Designing a nanobody against a Streptomyces DUF952 domain-containing protein

Target sequence: MLFHVVPLDDWLHAPDRPYAPRALAEEGFIPCTADEELALAVADAHFRDAVGPVMALMIDERRLDARVCWEPAPRIHGRVNRSAVAGMLEVRRDADGRAVEFALWS

Starting nanobody, numbered sequentially along the chain: EVQLVESGGGLVQPGGSLRLSCAASGRPVSELFVGWFRQAPGQEREFVALITGIDGRTDYSDSAKGRFTISRDNAKNTVYLQMNSLKPEDTGVYFCAAWEPGQPTPTYWGQGTQVTVSS

This is the structural model for those sequences.
């Protein structure tokens, strides 16, 4: 299971197309983590100022069309077919924007 | 099983208002996430607004914030999109969509209702 942190708005953009975040165009890959705890740290480090909900996508590598490279960390080298996303967790943030836990998106 | 029927679209002048309705059947809207998407000719379908299941939290796209309001009436099993200060850029087909809490993508889609904003 790979984890990718994304603002909800970005995930919902162009829902009929494979998911293609800005990072893919800018860096050539989509950065992921293999660890839920590391994903929470990414949310805390890079998404404190996000407006609206921030999500962690749960990506099943077995359903993913794009190639995954594990060096130095898991990286998806292409767009994410939406059928590869098995679920989402919401990043709960405190009043200062710090990522404190994951919760089921309900 | 779940069916969504949109209504309330039409022709409106810039600066005008419209209220879209999404009548659901098969399940209570309070058990689903319900949202609105829109698609202009030649464009990708884009997110407009959503309302979550039990707790009724809302979220809006940047283009909708401050002008559109999503709400629901559980007794009528209907979700509304109040659109104010309409602009020609808001022209498109508006789709109601619904999905299970925790699922990443909508499972159910309406047929769409046309909104046209022009002089």
């Amino acid at each position: 299971m790979l984890f990718h942190v994304v603002p909800l708005d970005d995930w919902l953009h162009a829902p009929d197309r494979p998911y293609a975040p800005r990072a893919l165009a800018e860096e050539g890959f989509i950065p992921c983590t293999a660890d839920e705890e590391l994903a929470l740290a990414v949310a805390d480090a890079h998404f404190r100022d996000a407006v609206g909900p921030v999500m962690a996508l749960m990506i099943d590598e077995r359903r993913l069309d794009a190639r995954v490279c594990w060096e130095p960390a898991p990286r998806i080298h292409g767009r994410v077919n939406r059928s590869a996303v098995a679920g989402m967790l919401e990043v709960r943030r405190d009043a200062d924007g710090r990522a404190v836990e994951f919760a089921l998106w309900s | 099983e779940v069916q969504l029927v949109e209504s309330g679209g039409g022709l409106v002048q810039p600066g005008g208002s419209l209220r879209l309705s999404c009548a659901a059947s098969g399940r209570p809207v309070s058990e689903l996430f319900v949202g609105w998407f829109r698609q202009a000719p030649g464009q990708e379908r884009e997110f407009v607004a959503l309302i979550t299941g039990i707790d009724g939290r809302t979220d809006y796209s940047d283009s909708a914030k401050g002008r559109f309001t999503i709400s629901r009436d559980n007794a009528k099993n209907t979700v509304y999109l109040q659109m104010n200060s309409l602009k020609p850029e808001d022209t498109g087909v508006y789709f109601c969509a619904a999905w299970e809490p925790g699922q990443p993508t909508p499972t159910y889609w309406g047929q769409g209702t046309q909104v046209t904003v022009s002089s």

All structures and binding effects here were computed rather than measured, and they may be mistaken.

1. T52->F, in CDR2 of the binder, seemed to enhance predicted affinity. Threonine had only grazed the target's W105 and S106, whereas phenylalanine lay against both and also reached L8 and P53. The larger ring probably filled space that threonine left open. This variant became the current lead.

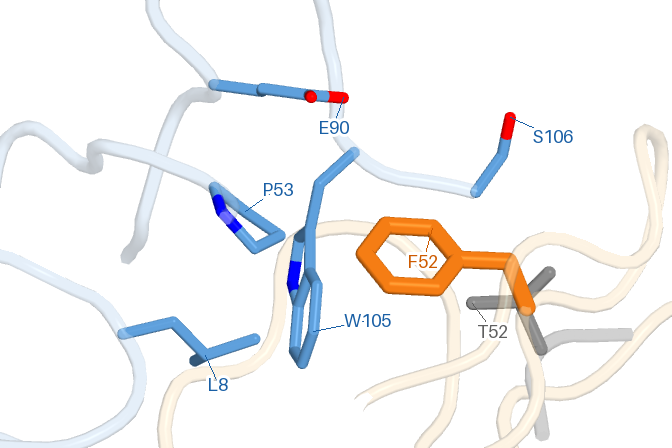
T52->F beside target L8, P53, E90, W105 and S106, with the old side chain gray, the new one orange and target residues blue. These views use one predicted model apiece and draw its polar contacts as dashes; the description keeps to bonds found in a majority of the models.

2. The R57->G + Q103->E variant was predicted to bind less avidly than the current lead. In CDR2, glycine gave up the salt bridge from R57 to the target's E90. In CDR3, glutamate lost the backbone hydrogen bond that Q103 had made to the target's W105, and merely brushed M88. Either loss could have mattered, and neither mutation was kept.

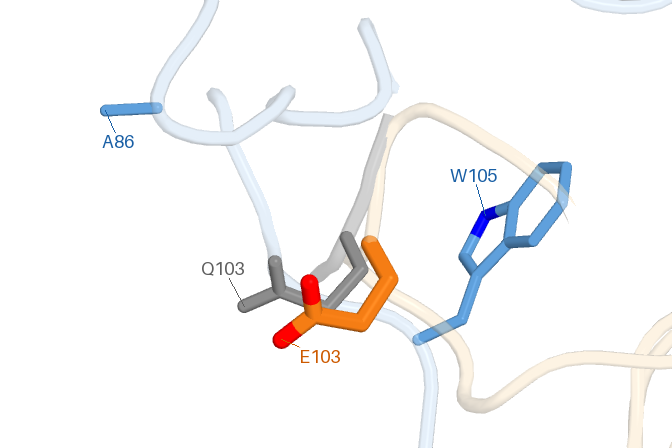
Q103->E with target A86 and W105.

3. F52->R + T105->L was evaluated for its effect on binding, and the prediction was favorable. Arginine let go of the target's L8, P53 and S106, but stayed against W105 and formed a salt bridge with E90. In CDR3, where threonine had scarcely reached the target's W11 and R82, leucine nestled against both and against P15. Charge pairing and fuller nonpolar contact were both plausible contributors, and the pair was carried forward in the new lead.

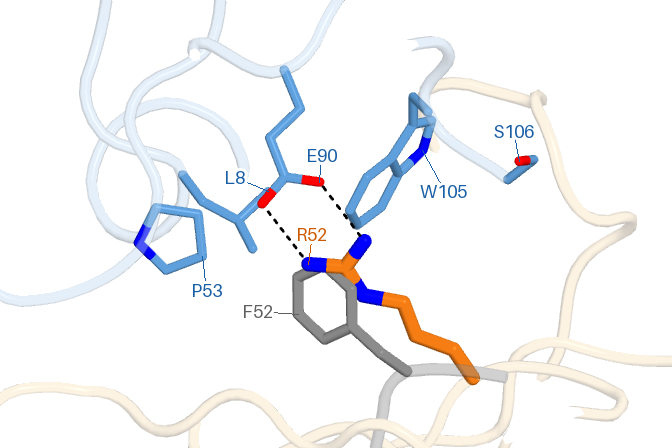
F52->R with target L8, P53, E90, W105 and S106.

4. P104->R + L105->F, both in CDR3, seemed to diminish predicted affinity sharply. Arginine kept proline's backbone hydrogen bond to the target's W11 and added bonds to the backbone of R82 and V85, but it no longer rested against W11 and came near the positive R63. Phenylalanine held only the target's R82, losing W11 and P15. Lost packing and charge repulsion may have outweighed the new hydrogen bonds, and the lead stood.

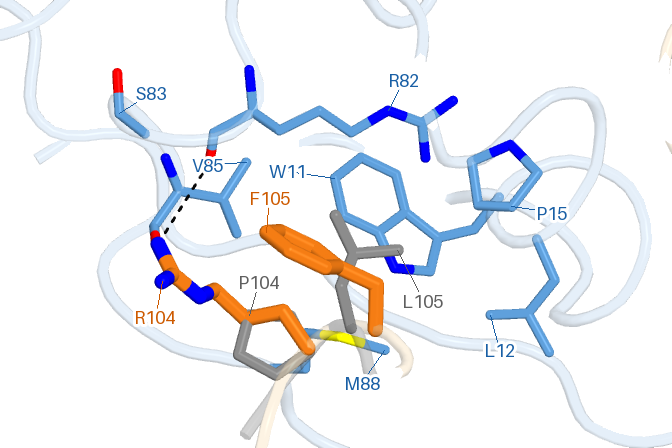
P104->R + L105->F with target W11, L12, P15, R82, V85 and M88.

5. The G102->A variant was expected to bind about as well as the current lead. This CDR3 residue hydrogen-bonded to the target's W105 from backbone to backbone, and alanine did the same. Such a bond needs no particular side chain, which probably explained why a methyl group made little difference. Glycine was retained.

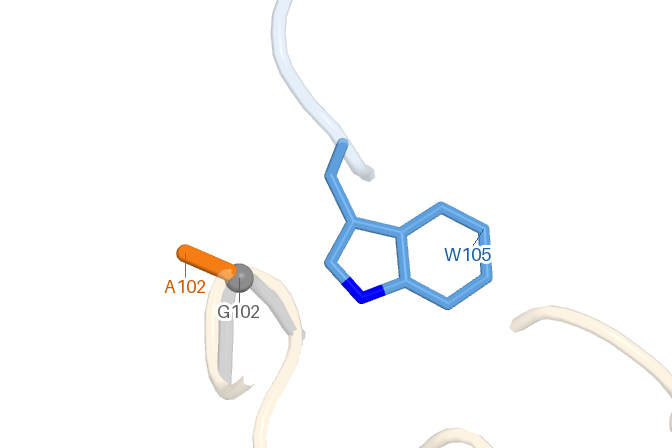
G102->A with target W105.

6. P104->A was assessed next, and the predicted effect on binding was neutral. Alanine preserved the backbone hydrogen bond to the target's W11 and the contacts with W11 and M88, losing only V85. Neither the proline ring nor the V85 contact appeared essential, but with nothing gained the lead was unchanged.

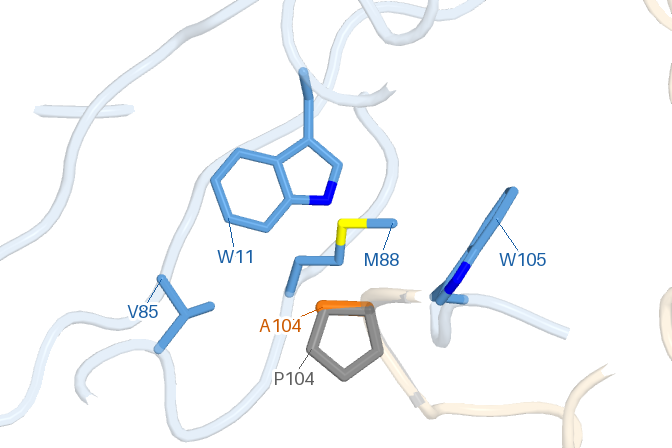
P104->A with target W11, V85, M88 and W105.

7. R57->Y seemed to weaken predicted binding. Tyrosine leaned against the target's P53 but could not replace the salt bridge to E90, and the binder's R52 and Q103 also lost their contacts with the target's W105. As in step 2, removing this positive charge went with a poorer result, suggesting that E90 was better served by both arginines. R57 stayed.

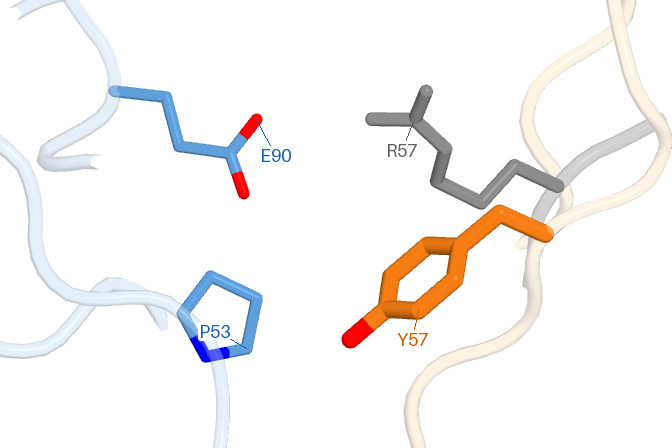
R57->Y with target P53 and E90.

8. The F33->N + G102->N variant was predicted to bind about as avidly as the current lead. At position 33, in CDR1, asparagine touched the target's W105 and S106 just as phenylalanine had, so an aromatic ring seemed unnecessary. At position 102, the backbone bond to the target's W105 again survived a new side chain. The pair was not adopted.

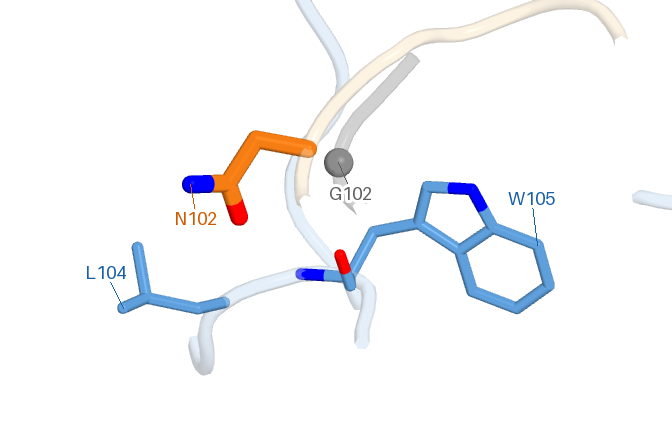
G102->N with target L104 and W105.

9. P101->L + G102->N, in CDR3, was evaluated for binding, and the computed verdict was neutral. Proline had made only glancing contact with the target's W105, and leucine found no stable partner. The binder's N102 maintained its backbone bond to that tryptophan. Little had changed at the interface, and the lead remained in place.

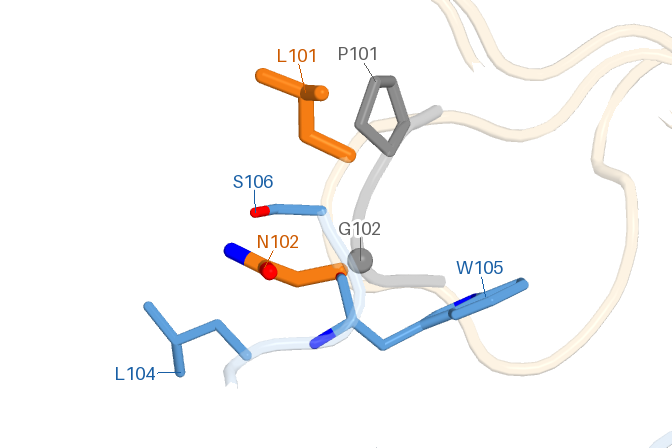
P101->L + G102->N with target L104, W105 and S106.

10. P104->I + L105->D seemed to reduce predicted affinity greatly. Isoleucine kept all of proline's contacts and added the target's G87. Aspartate lost the target's P15, although it gained a hydrogen bond to W11 and a salt bridge with R82. The contacts alone did not explain so large a drop; one possibility was that stripping water from a carboxylate beside tryptophan cost more than those bonds repaid. Both mutations were discarded.

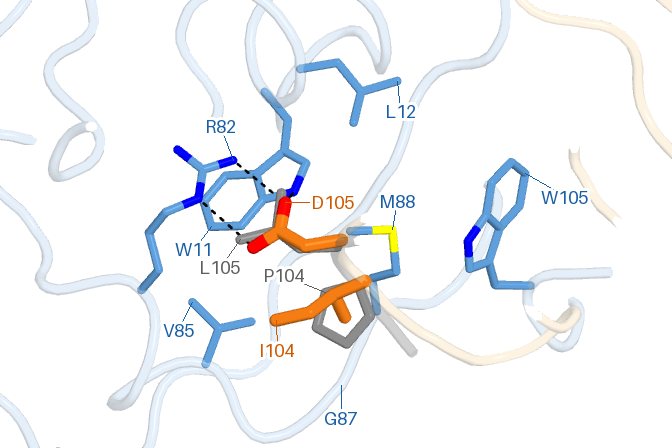
P104->I + L105->D with target W11, R82, V85, G87 and M88.

11. The R52->N variant was expected to bind less avidly than the current lead. Short, neutral asparagine made no lasting contact, forfeiting both the salt bridge to the target's E90 and the packing against W105. Together with step 1, this suggested that position 52 needed a side chain large enough to reach the target. Arginine was kept.

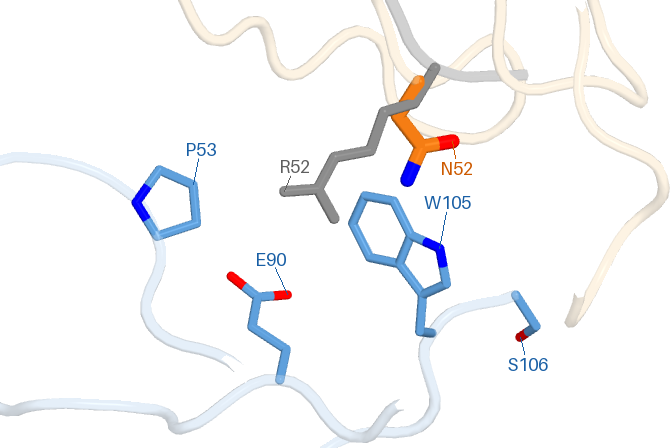
R52->N with target P53, E90, W105 and S106.

12. L50->I + R52->D, both in CDR2, was evaluated, and the binding prediction was strongly unfavorable. Isoleucine sat more closely against the target's L8, L12 and W105 than leucine had. Aspartate, however, lost the target's W105 and put a negative charge near E90, turning attraction into repulsion. That reversal was the likelier cause, although isoleucine was not tested alone. The lead stood.

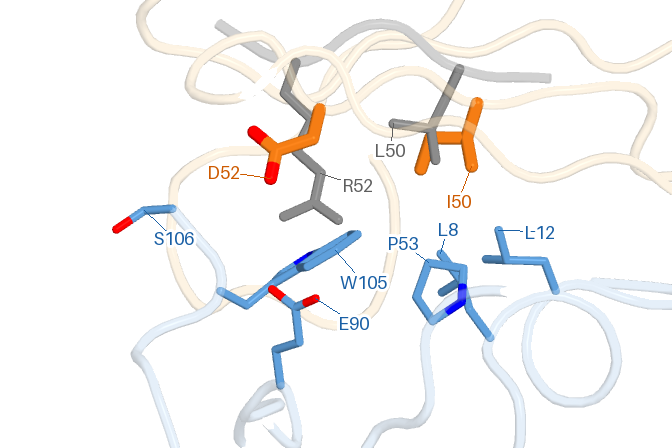
L50->I + R52->D with target L8, L12, E90 and W105.

13. R57->K + L105->F seemed to diminish predicted affinity. Lysine preserved the salt bridge to the target's E90, while phenylalanine touched W11 and R82 but lost P15, as it had in step 4. A flat, rigid ring may have fitted this site less well than leucine, though lysine could also have been a poorer partner than arginine. Neither was carried forward.

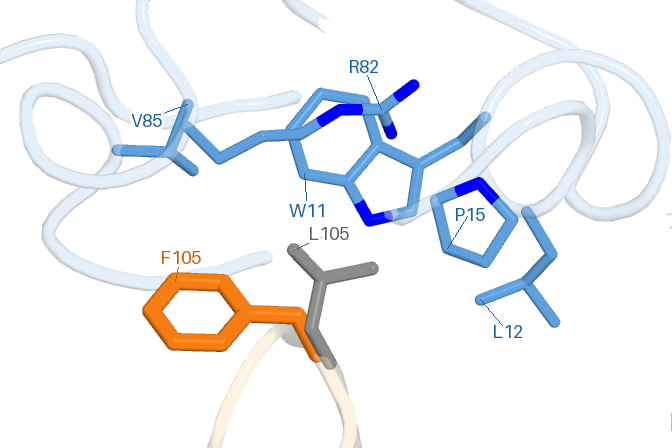
L105->F with target W11, P15 and R82.

14. The P104->I variant was predicted to bind about as well as the current lead, which was retained. Isoleucine again kept the backbone bond to the target's W11 and lay against W11, V85, G87 and M88. Because this mutation was harmless alone, the large loss in step 10 could now be attributed mainly to aspartate at binder position 105.

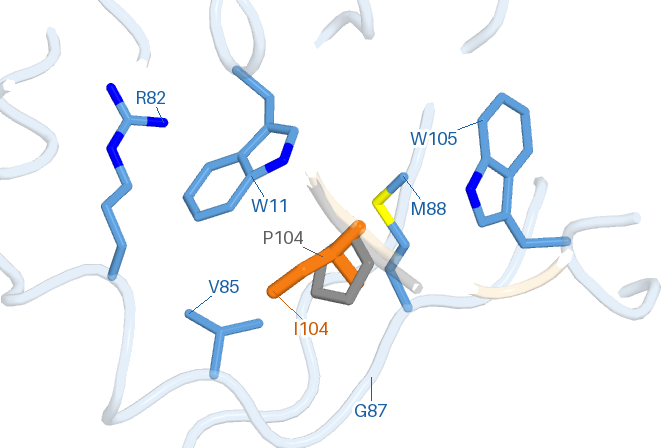
P104->I with target W11, V85, G87 and M88.

15. F33->I + G53->A was evaluated for its effect on binding, and the prediction was favorable. Isoleucine maintained the CDR1 contacts with the target's W105 and S106. In CDR2, glycine had had no stable partner, whereas alanine formed a backbone-to-backbone hydrogen bond with the target's S106, which the binder's R52 now touched too. Alanine may have steadied the loop, or the smaller isoleucine may have let it approach; the two were not separated. This variant became the current lead.

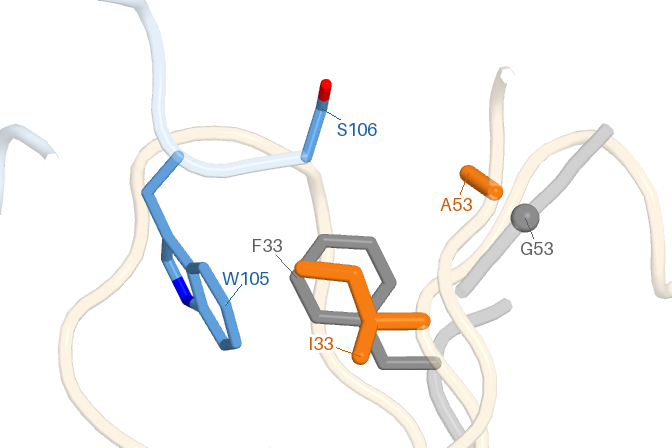
F33->I + G53->A with target W105 and S106.

16. P104->V seemed to leave predicted affinity intact. Valine reproduced proline's backbone bond to the target's W11 and its contacts with W11, V85, G87 and M88. Elsewhere, the bond from the binder's A53 to the target's S106 disappeared without evident cost, a reason not to credit it alone for step 15. Proline stayed.

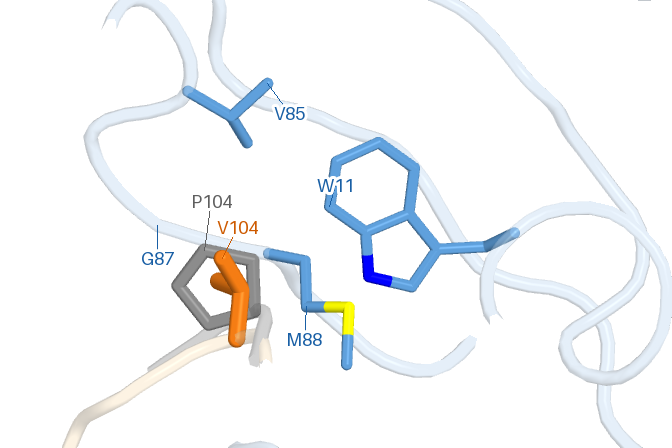
P104->V with target W11, V85, G87 and M88.

The best design was the lead from step 15, carrying F33->I + T52->R + G53->A + T105->L. It was predicted to bind far better than the starting nanobody, and its interface was modelled with confidence.

Final sequence: EVQLVESGGGLVQPGGSLRLSCAASGRPVSELIVGWFRQAPGQEREFVALIRAIDGRTDYSDSAKGRFTISRDNAKNTVYLQMNSLKPEDTGVYFCAAWEPGQPLPTYWGQGTQVTVSS

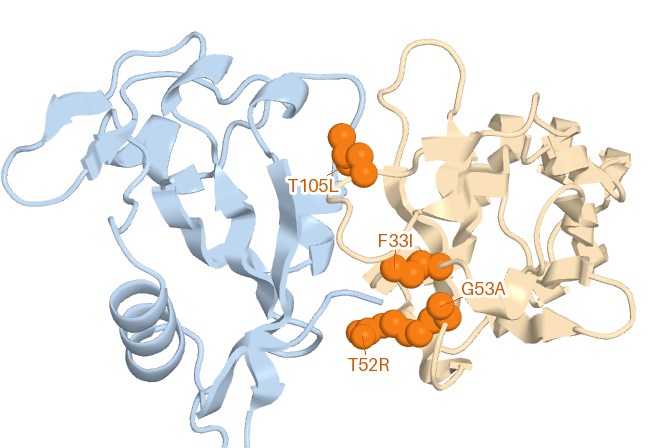
The final complex, with the target pale blue, the binder pale orange and side chains that differ from the start shown as orange spheres.

Against this target, the predictions favored long, positive side chains facing E90, with arginine at binder positions 52 and 57. Asparagine at 52 and tyrosine at 57 each fared worse, and the variant with aspartate at 52 fared far worse. Around the target's W105 and S106, they favored I33 together with A53, supported by backbone bonds from CDR3. The bond from binder position 102 was indifferent to whether glycine, alanine or asparagine supplied it.

At the target's W11, the predictions favored nonpolar, nonaromatic side chains. Binder position 104 accepted proline, alanine, valine or isoleucine, and leucine was the preferred residue at 105, against the target's W11 and R82. Aspartate at 105 was best avoided despite its salt bridge, and phenylalanine at 105 and arginine at 104 appeared only in variants with weaker predicted binding. The framework also contributed, with F37 and F47 against the target's L12, and E44 and R45 paired with its R17 and D16, but these positions were never varied, so their preferences remained untested.